# Side-chain swaps in a minibinder against an ASCH domain-containing protein

The target is an ASCH domain-containing protein.

Target sequence: MMYEIFISLKPQFSELIRQRKKTHEFRKYRPRHEIKRLWIYVTHPVSALKYIAEVGKLVEYPTRIPEDGVGNKEFNTGLKKSKYAFPILHLYELREPIHLRRLRNEFGFAPPQSFAYIDKYESLVEYVKDSGLRRLF

Starting binder sequence: QSEAEQYLERNLTADEFQRALERDRARGMSDREVTLAYYLYYLRHGGSSSSSSSAADDGANEEEDEDDEILERELQQ

This is the structural model for those sequences.
Amino acid sequence: MMYEIFISLKPQFSELIRQRKKTHEFRKYRPRHEIKRLWIYVTHPVSALKYIAEVGKLVEYPTRIPEDGVGNKEFNTGLKKSKYAFPILHLYELREPIHLRRLRNEFGFAPPQSFAYIDKYESLVEYVKDSGLRRLF
Amino acid sequence: QSEAEQYLERNLTADEFQRALERDRARGMSDREVTLAYYLYYLRHGGSSSSSSSAADDGANEEEDEDDEILERELQQ
């Protein structure tokens, strides 16, 4: 069974994903369920739900990842406290980013401090599906 | 002085910063300068209160704290 989660990312790191310079998303813990997609809320000053990333199978240190992205070498050496890595396979952009005010007022959305399963926000998920996505890679 | 550092000297609001940065990206501002601009903005407004819950910092993501140090080294090269 594949699940999907919301996460929050700082703008500098979401930019690196968009530029394909950040190839993995690092986490300190393993989600209970297998994850298919990351729904990315980009924090201040962007303050918007902006991307959906398709991810590959979670990699746990000491299994190595290619050293072709920011932080990947550090992951492989064990220097990072984060021992889990999501490979980023594809990136989509919402046709219209949904700003925090709308997220709160219309959908009751709270940006997650760690992550939240998308099942928590069924109406937001339906809205995004209806609004459409643009594939970036 | 980099393009990114010039944004900080202008004391822009969040909305002004976003509009200016999106305009300049469309006009060819480099990916490195865009990333640096966001990072410097974070340091000025978010980094001085890294555990702060200010109204503008809804959704603070502590998972990225160790990545900021890696990014800083890469941007200084």

All structures and outcomes described here are model predictions, not experimental results.

## 1. Y38Q/D58E

Binder Y38, in helix 3, packs against target P11, Q12, E15, P45 and V46, while loop residue D58 grazes the target near T43. Predicted affinity decreases sharply with Y38Q/D58E. Q38 keeps target E15 and hydrogen-bonds to Q19 but leaves the other partners, and E58 stays peripheral. Losing the ring's broad packing is a likely cause, though neither swap is isolated.

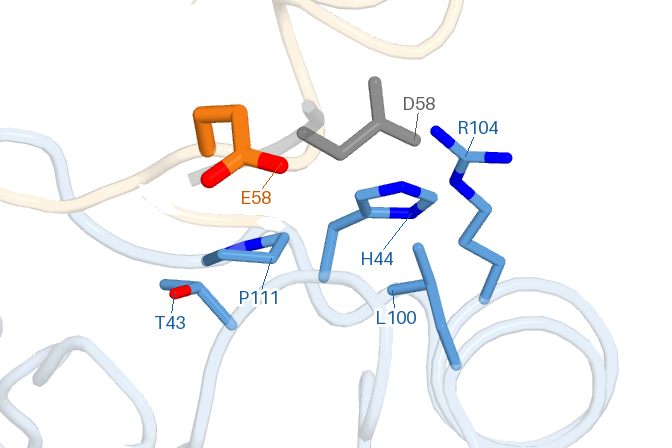
D58E near target T43, H44 and P111, with the old side chain gray, the new one orange and target residues blue. Dashes in these pictures mark polar contacts in a single prediction; only those that persist from model to model count as bonds in the text.

## 2. Q18L/V34A/Y39V/D67F

Binder Q18 touches target V46, V34 touches E15, Y39 touches Q12, and D67 lies against F13 while pairing with K80. The swaps underperform the start in silico. The pose shifts, L18 adds target P45 and V39 retains Q12, but A34 loses steady contact and F67 gives up the salt bridge. These losses may outweigh the added hydrophobic packing.

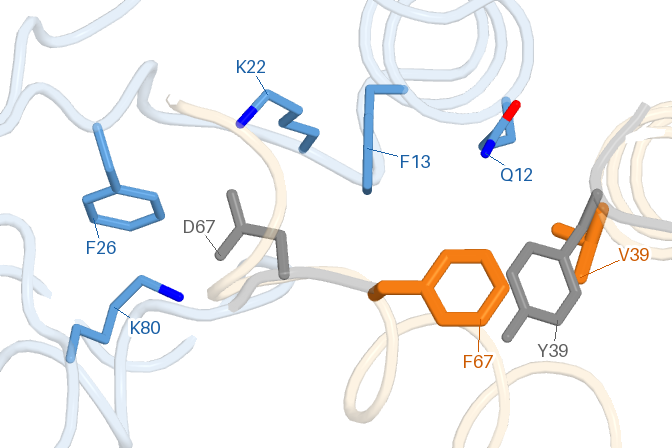
D67F and Y39V with target Q12, F13 and K80.

## 3. F17L/Y38L/Y42L/E63D

Binder F17 and Y38 both rest on target P45, Y42 hydrogen-bonds to K10, and E63, in helix 4, meets R27 and the K28 backbone. This set is predicted to destabilize the complex severely, and no reliable binding pose emerges. Replacing three aromatic rings with smaller leucines may remove too much packing surface.

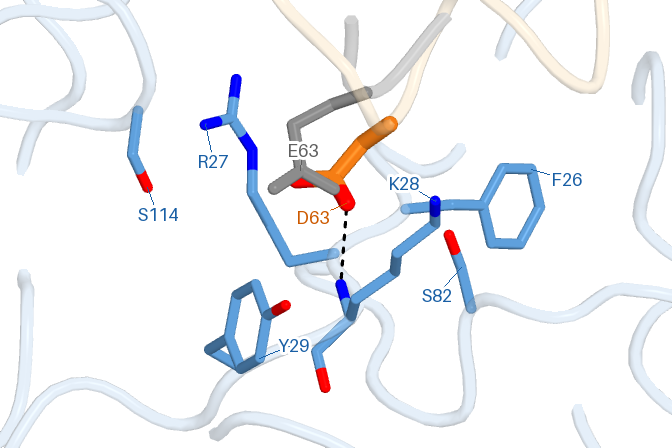
E63D among target F26, R27 and K28.

## 4. E9D/Q18E/A60V/E63D

Binder E9 has no steady target contact, Q18 touches target V46, loop residue A60 brushes P112 and Q113, and E63 meets R27 and K28. Predicted affinity increases, and this becomes the best design so far.

D9 remains out of contact, but E18 and D63 form salt bridges with target K50 and K28, and the bulkier V60 packs against S8, T43 and P111. Charge pairing and a better-filled loop site could both contribute. E63D is evidently tolerated here, which points to the leucines as the problem in design 3.

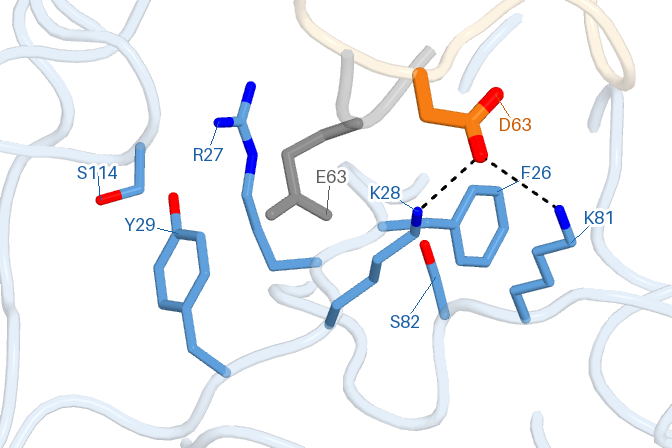
E63D beside target R27, K28 and S82.

## 5. D68N

In helix 4, binder D68 forms a salt bridge with target K10, hydrogen-bonds to Q12 and touches F13. D68N leaves predicted affinity essentially unchanged and is not retained. The neutral amide keeps the Q12 and F13 contacts, while binder E64 picks up a salt bridge to K10, perhaps compensating for the missing charge.

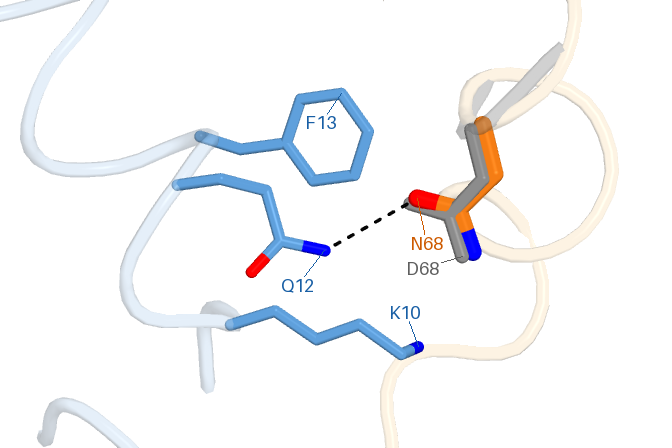
D68N with target K10, Q12 and F13.

## 6. T35N/D67Y

Binder T35, in helix 3, packs against target L16 and hydrogen-bonds to Q19, and D67 contacts F13 and K80. The pair is expected to reduce affinity greatly relative to design 4. No dependable pose is found. Asparagine lacks threonine's methyl group and tyrosine cannot form a salt bridge, so either loss could matter.

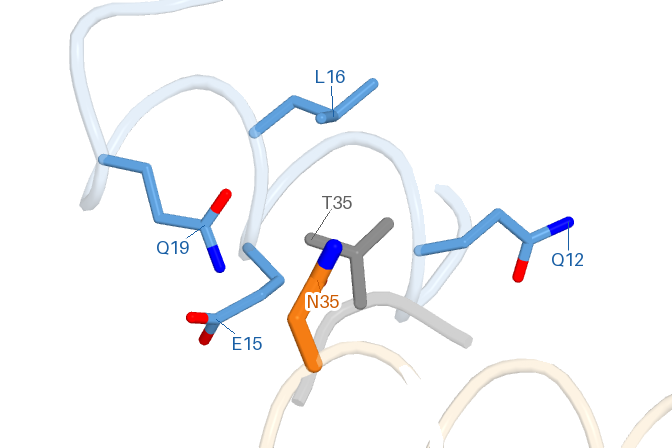
T35N, overlaid on the earlier pose, near target L16 and Q19.

## 7. I70Y

Binder I70, in helix 4, lies against target G71 and E74. Predicted affinity decreases with I70Y. The tyrosine keeps only target E74, and farther away binder D58 loses packing on H44 and binder E64 loses contacts with K10. The larger ring may fit poorly and nudge the helix out of place.

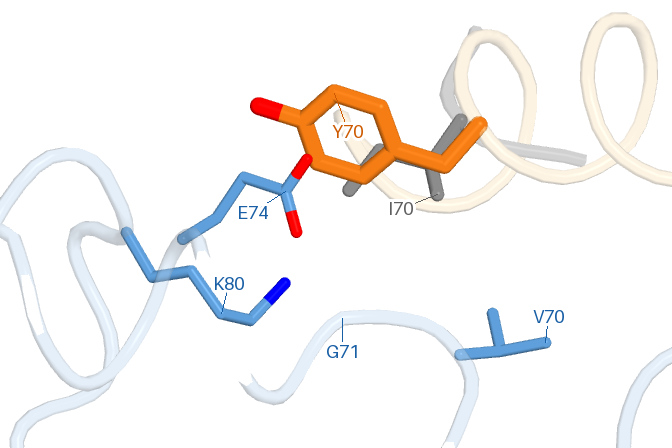
I70Y beside target V70, G71 and E74.

## 8. R25A/R32E/D58E/E62D

Binder R25 pairs with target E15 but also sits near the like-charged R18. Binder D58 now hydrogen-bonds to target Y41 and the H44 backbone, whereas R32 and E62 make little or no contact. The design underperforms design 4 by a wide margin in silico, without a credible pose. Removing the E15 salt bridge or lengthening the closely fitted aspartate could be responsible.

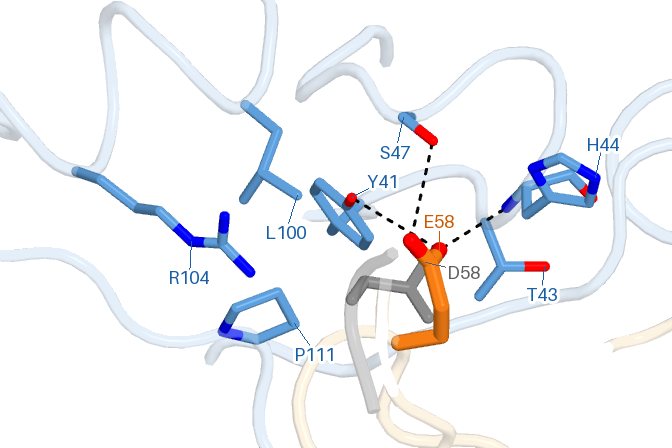
D58E among target Y41, T43 and H44.

## 9. A56N/E64R

Binder loop residue A56 skims target H44. Binder E64 packs against target L9, K10 and F13 and hydrogen-bonds to the K10 backbone, close to the like-charged E25. Predicted affinity holds about level, so design 4 stays. R64 only grazes target K10, but N56 and binder E62 now pack on H44, and binder D63 takes over a hydrogen bond to K10. This rearrangement may offset the loss.

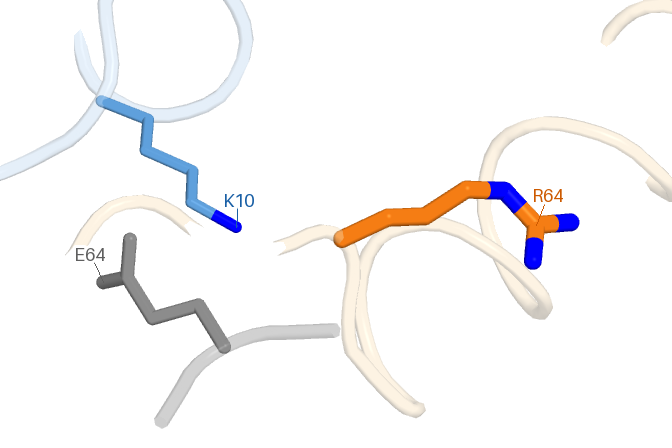
E64R near target K10, with the old binder overlaid on the new pose.

## 10. A56V

Binder A56, at the edge of target H44, is now swapped alone. The design performs much like design 4 in silico and is set aside. V56 packs on H44, while the salt bridge from binder R73 to target E74 disappears. Extra contact at position 56 seems to add little overall.

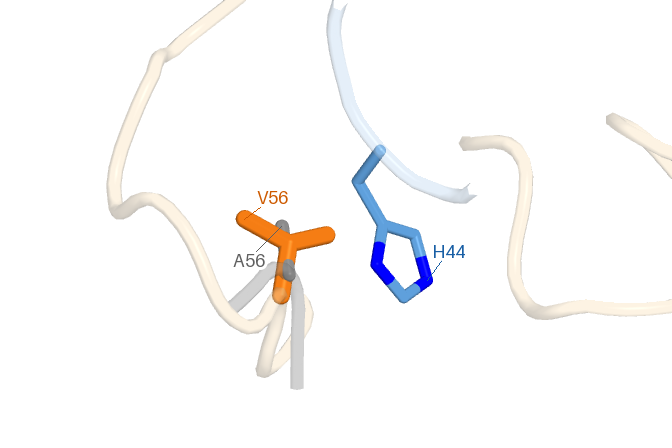
A56V next to target H44.

## 11. D31R/Y39N/E64L/E66P

Binder D31 contacts target Q19, Y39 touches Q12, E64 sits against L9, K10 and F13, and E66 engages K80 and the K81 backbone. A large drop in predicted affinity follows, and the model cannot place the binder with confidence. Proline is a plausible culprit because it removes the K80 salt bridge and tends to disrupt helices, but the other swaps may contribute.

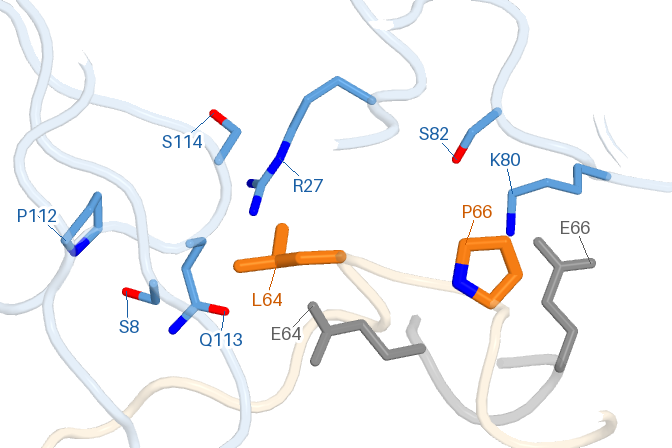
E64L and E66P, overlaid on the earlier pose, with target S8, R27, K80 and S82.

## 12. E22R/Y38F

Binder E22, in helix 2, lies just within reach of target R18, and Y38 packs against P11 and E15. These swaps are predicted to destabilize the complex substantially. F38 preserves that packing and adds target Q12, while R22 brings a positive charge close to R18. Repulsion is a likely explanation, although a role for the missing tyrosine hydroxyl cannot be excluded.

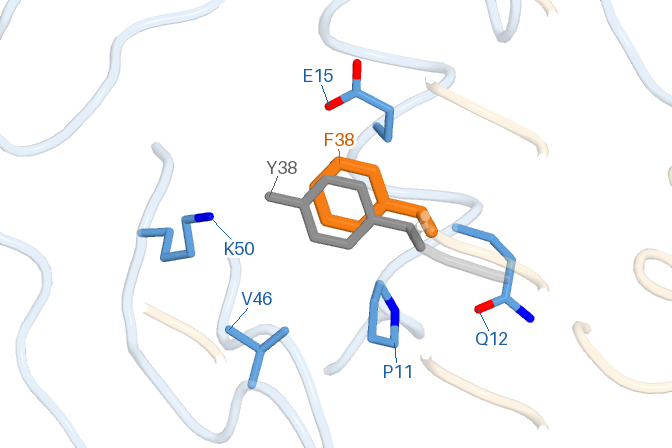
Y38F with target P11, Q12, E15 and V46.

## 13. D68L

Binder D68 still contacts target K10, Q12 and F13. D68L is expected to enhance affinity, and it replaces design 4 as the best design so far.

Leucine retains only the packing on target F13. Elsewhere, binder A14 and F17 settle on target P45 and T35 on Q12, while E18 loses its K50 salt bridge and Y42 its K10 hydrogen bond. Since D68N makes no real difference, the gain probably comes from placing a hydrophobic side chain against F13 rather than from removing the charge.

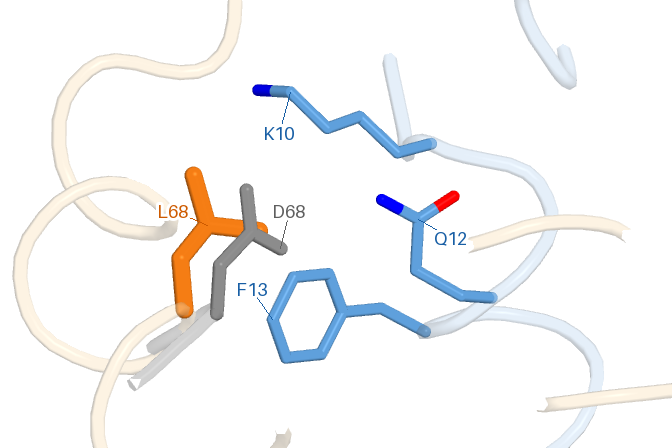
D68L with target K10, Q12 and F13.

## 14. N61F

Binder loop residue N61 hydrogen-bonds to target E25 and the S8 backbone. N61F underperforms design 13 in silico. The ring cannot make these bonds and packs on target Q113 and S114 instead, while binder D58 and V60 lose backbone hydrogen bonds to Q113 and P112. A small polar residue appears to help seat this loop.

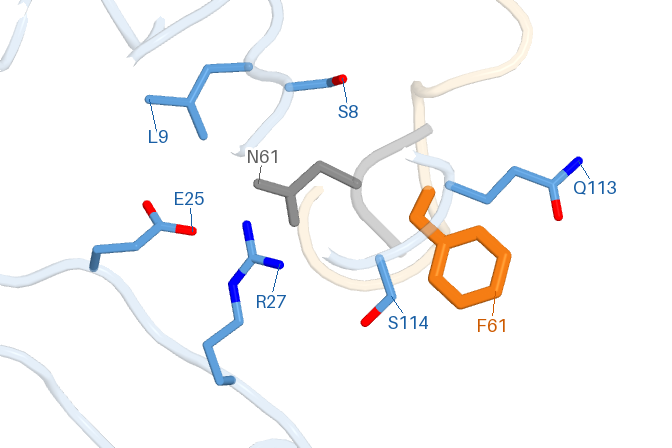
N61F among target S8, E25, Q113 and S114.

## 15. D58E/G59L/E66T/R73M

Binder D58 hydrogen-bonds to target Y41, H44 and Q113, and G59 lies near S8, T43 and P111. Binder E66 and R73 form salt bridges with target K80 and E74. Predicted affinity decreases steeply, and no trustworthy pose remains. The larger residues may crowd the loop, and neither threonine nor methionine can replace a salt bridge.

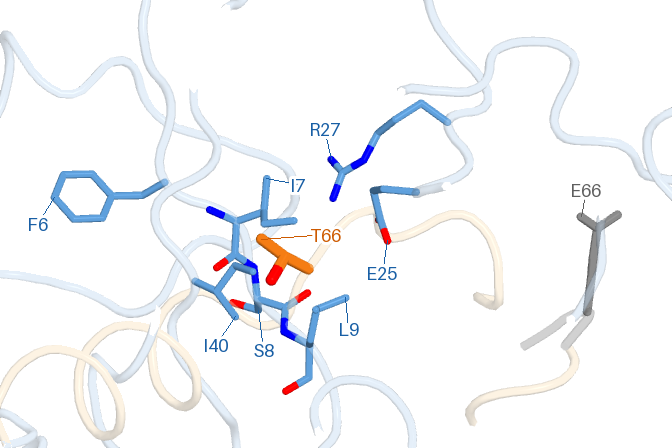
E66T, overlaid on the earlier pose, with target S8, L9, E25 and R27.

## 16. E18Q/L43V/D63E/E64Q

Binder E18 touches target V46, and L43 has no steady contact. Binder D63 engages target F26, R27, K28 and S82, while E64 packs against L9, K10 and F13 and pairs with K10. The set is expected to reduce affinity relative to design 13.

Little changes at positions 18 and 43. E63 still touches target R27 and K28 but loses its salt bridge and hydrogen bonds, Q64 cannot form the K10 salt bridge, and binder N61 releases E25. This thinner polar network probably accounts for the decline.

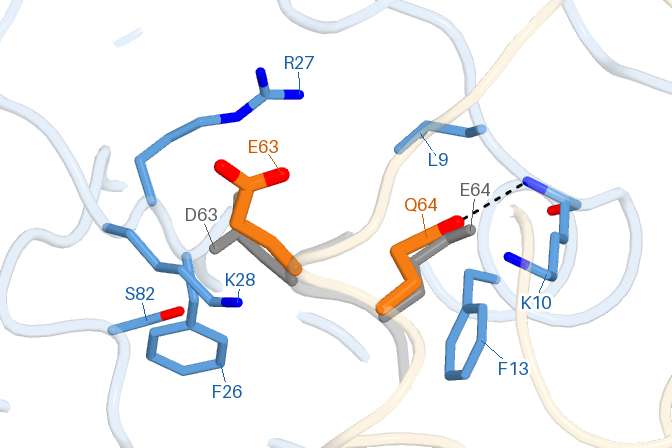
D63E and E64Q with target K10, F13, R27 and K28.

## 17. L36K/E74L

Binder L36, in helix 3, makes no steady target contact, and binder E74, in helix 4, only brushes target V70. Together the swaps are predicted to stabilize the complex, and both are kept. K36 stays off the interface and L74 remains at the fringe of V70, so the contacts do not explain the gain.

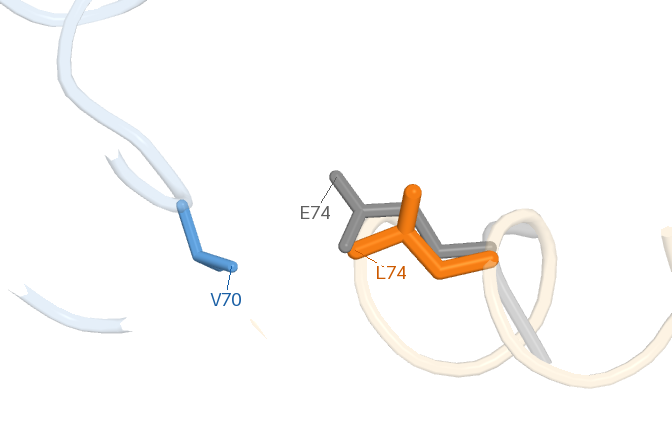
E74L near target V70.

## Final design and target preferences

Design 17 is the best overall and far outperforms the start in silico, with a confidently modelled interface. It carries E9D/Q18E/L36K/A60V/E63D/D68L/E74L.

Final binder sequence: QSEAEQYLDRNLTADEFERALERDRARGMSDREVTKAYYLYYLRHGGSSSSSSSAADDGVNEDEDEDLEILERLLQQ

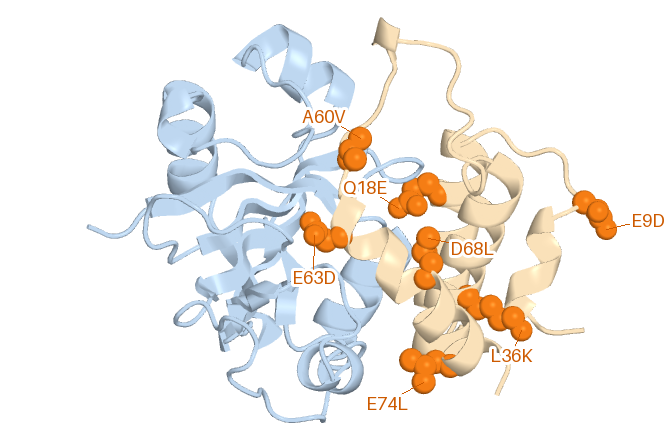
The final complex, with the target pale blue, the binder pale orange and side chains that differ from the start as orange spheres.

The predictions favor a binder whose helix 3 covers target P11, Q12, E15, L16 and P45, using T35 and the aromatic Y38, Y41 and Y42, supported by F17 and R25 from helix 2. In the binder loop, they favor short polar D58 and N61 for hydrogen bonding, with the compact hydrophobic V60 between them. Binder helix 4 does best with acidic residues at 63, 66 and 67 facing target R27, K28 and K80, and aliphatic L68 and L71 against F13. Binder E64 and D65 pair with target K10, although position 64 can change when neighbors compensate.

Single swaps argue against aromatic rings at binder positions 61 and 70. Evidence from combined swaps is less certain, but it disfavors replacing Y38, lengthening D58, removing the acid at 66 or 67, and placing a positive charge near target R18.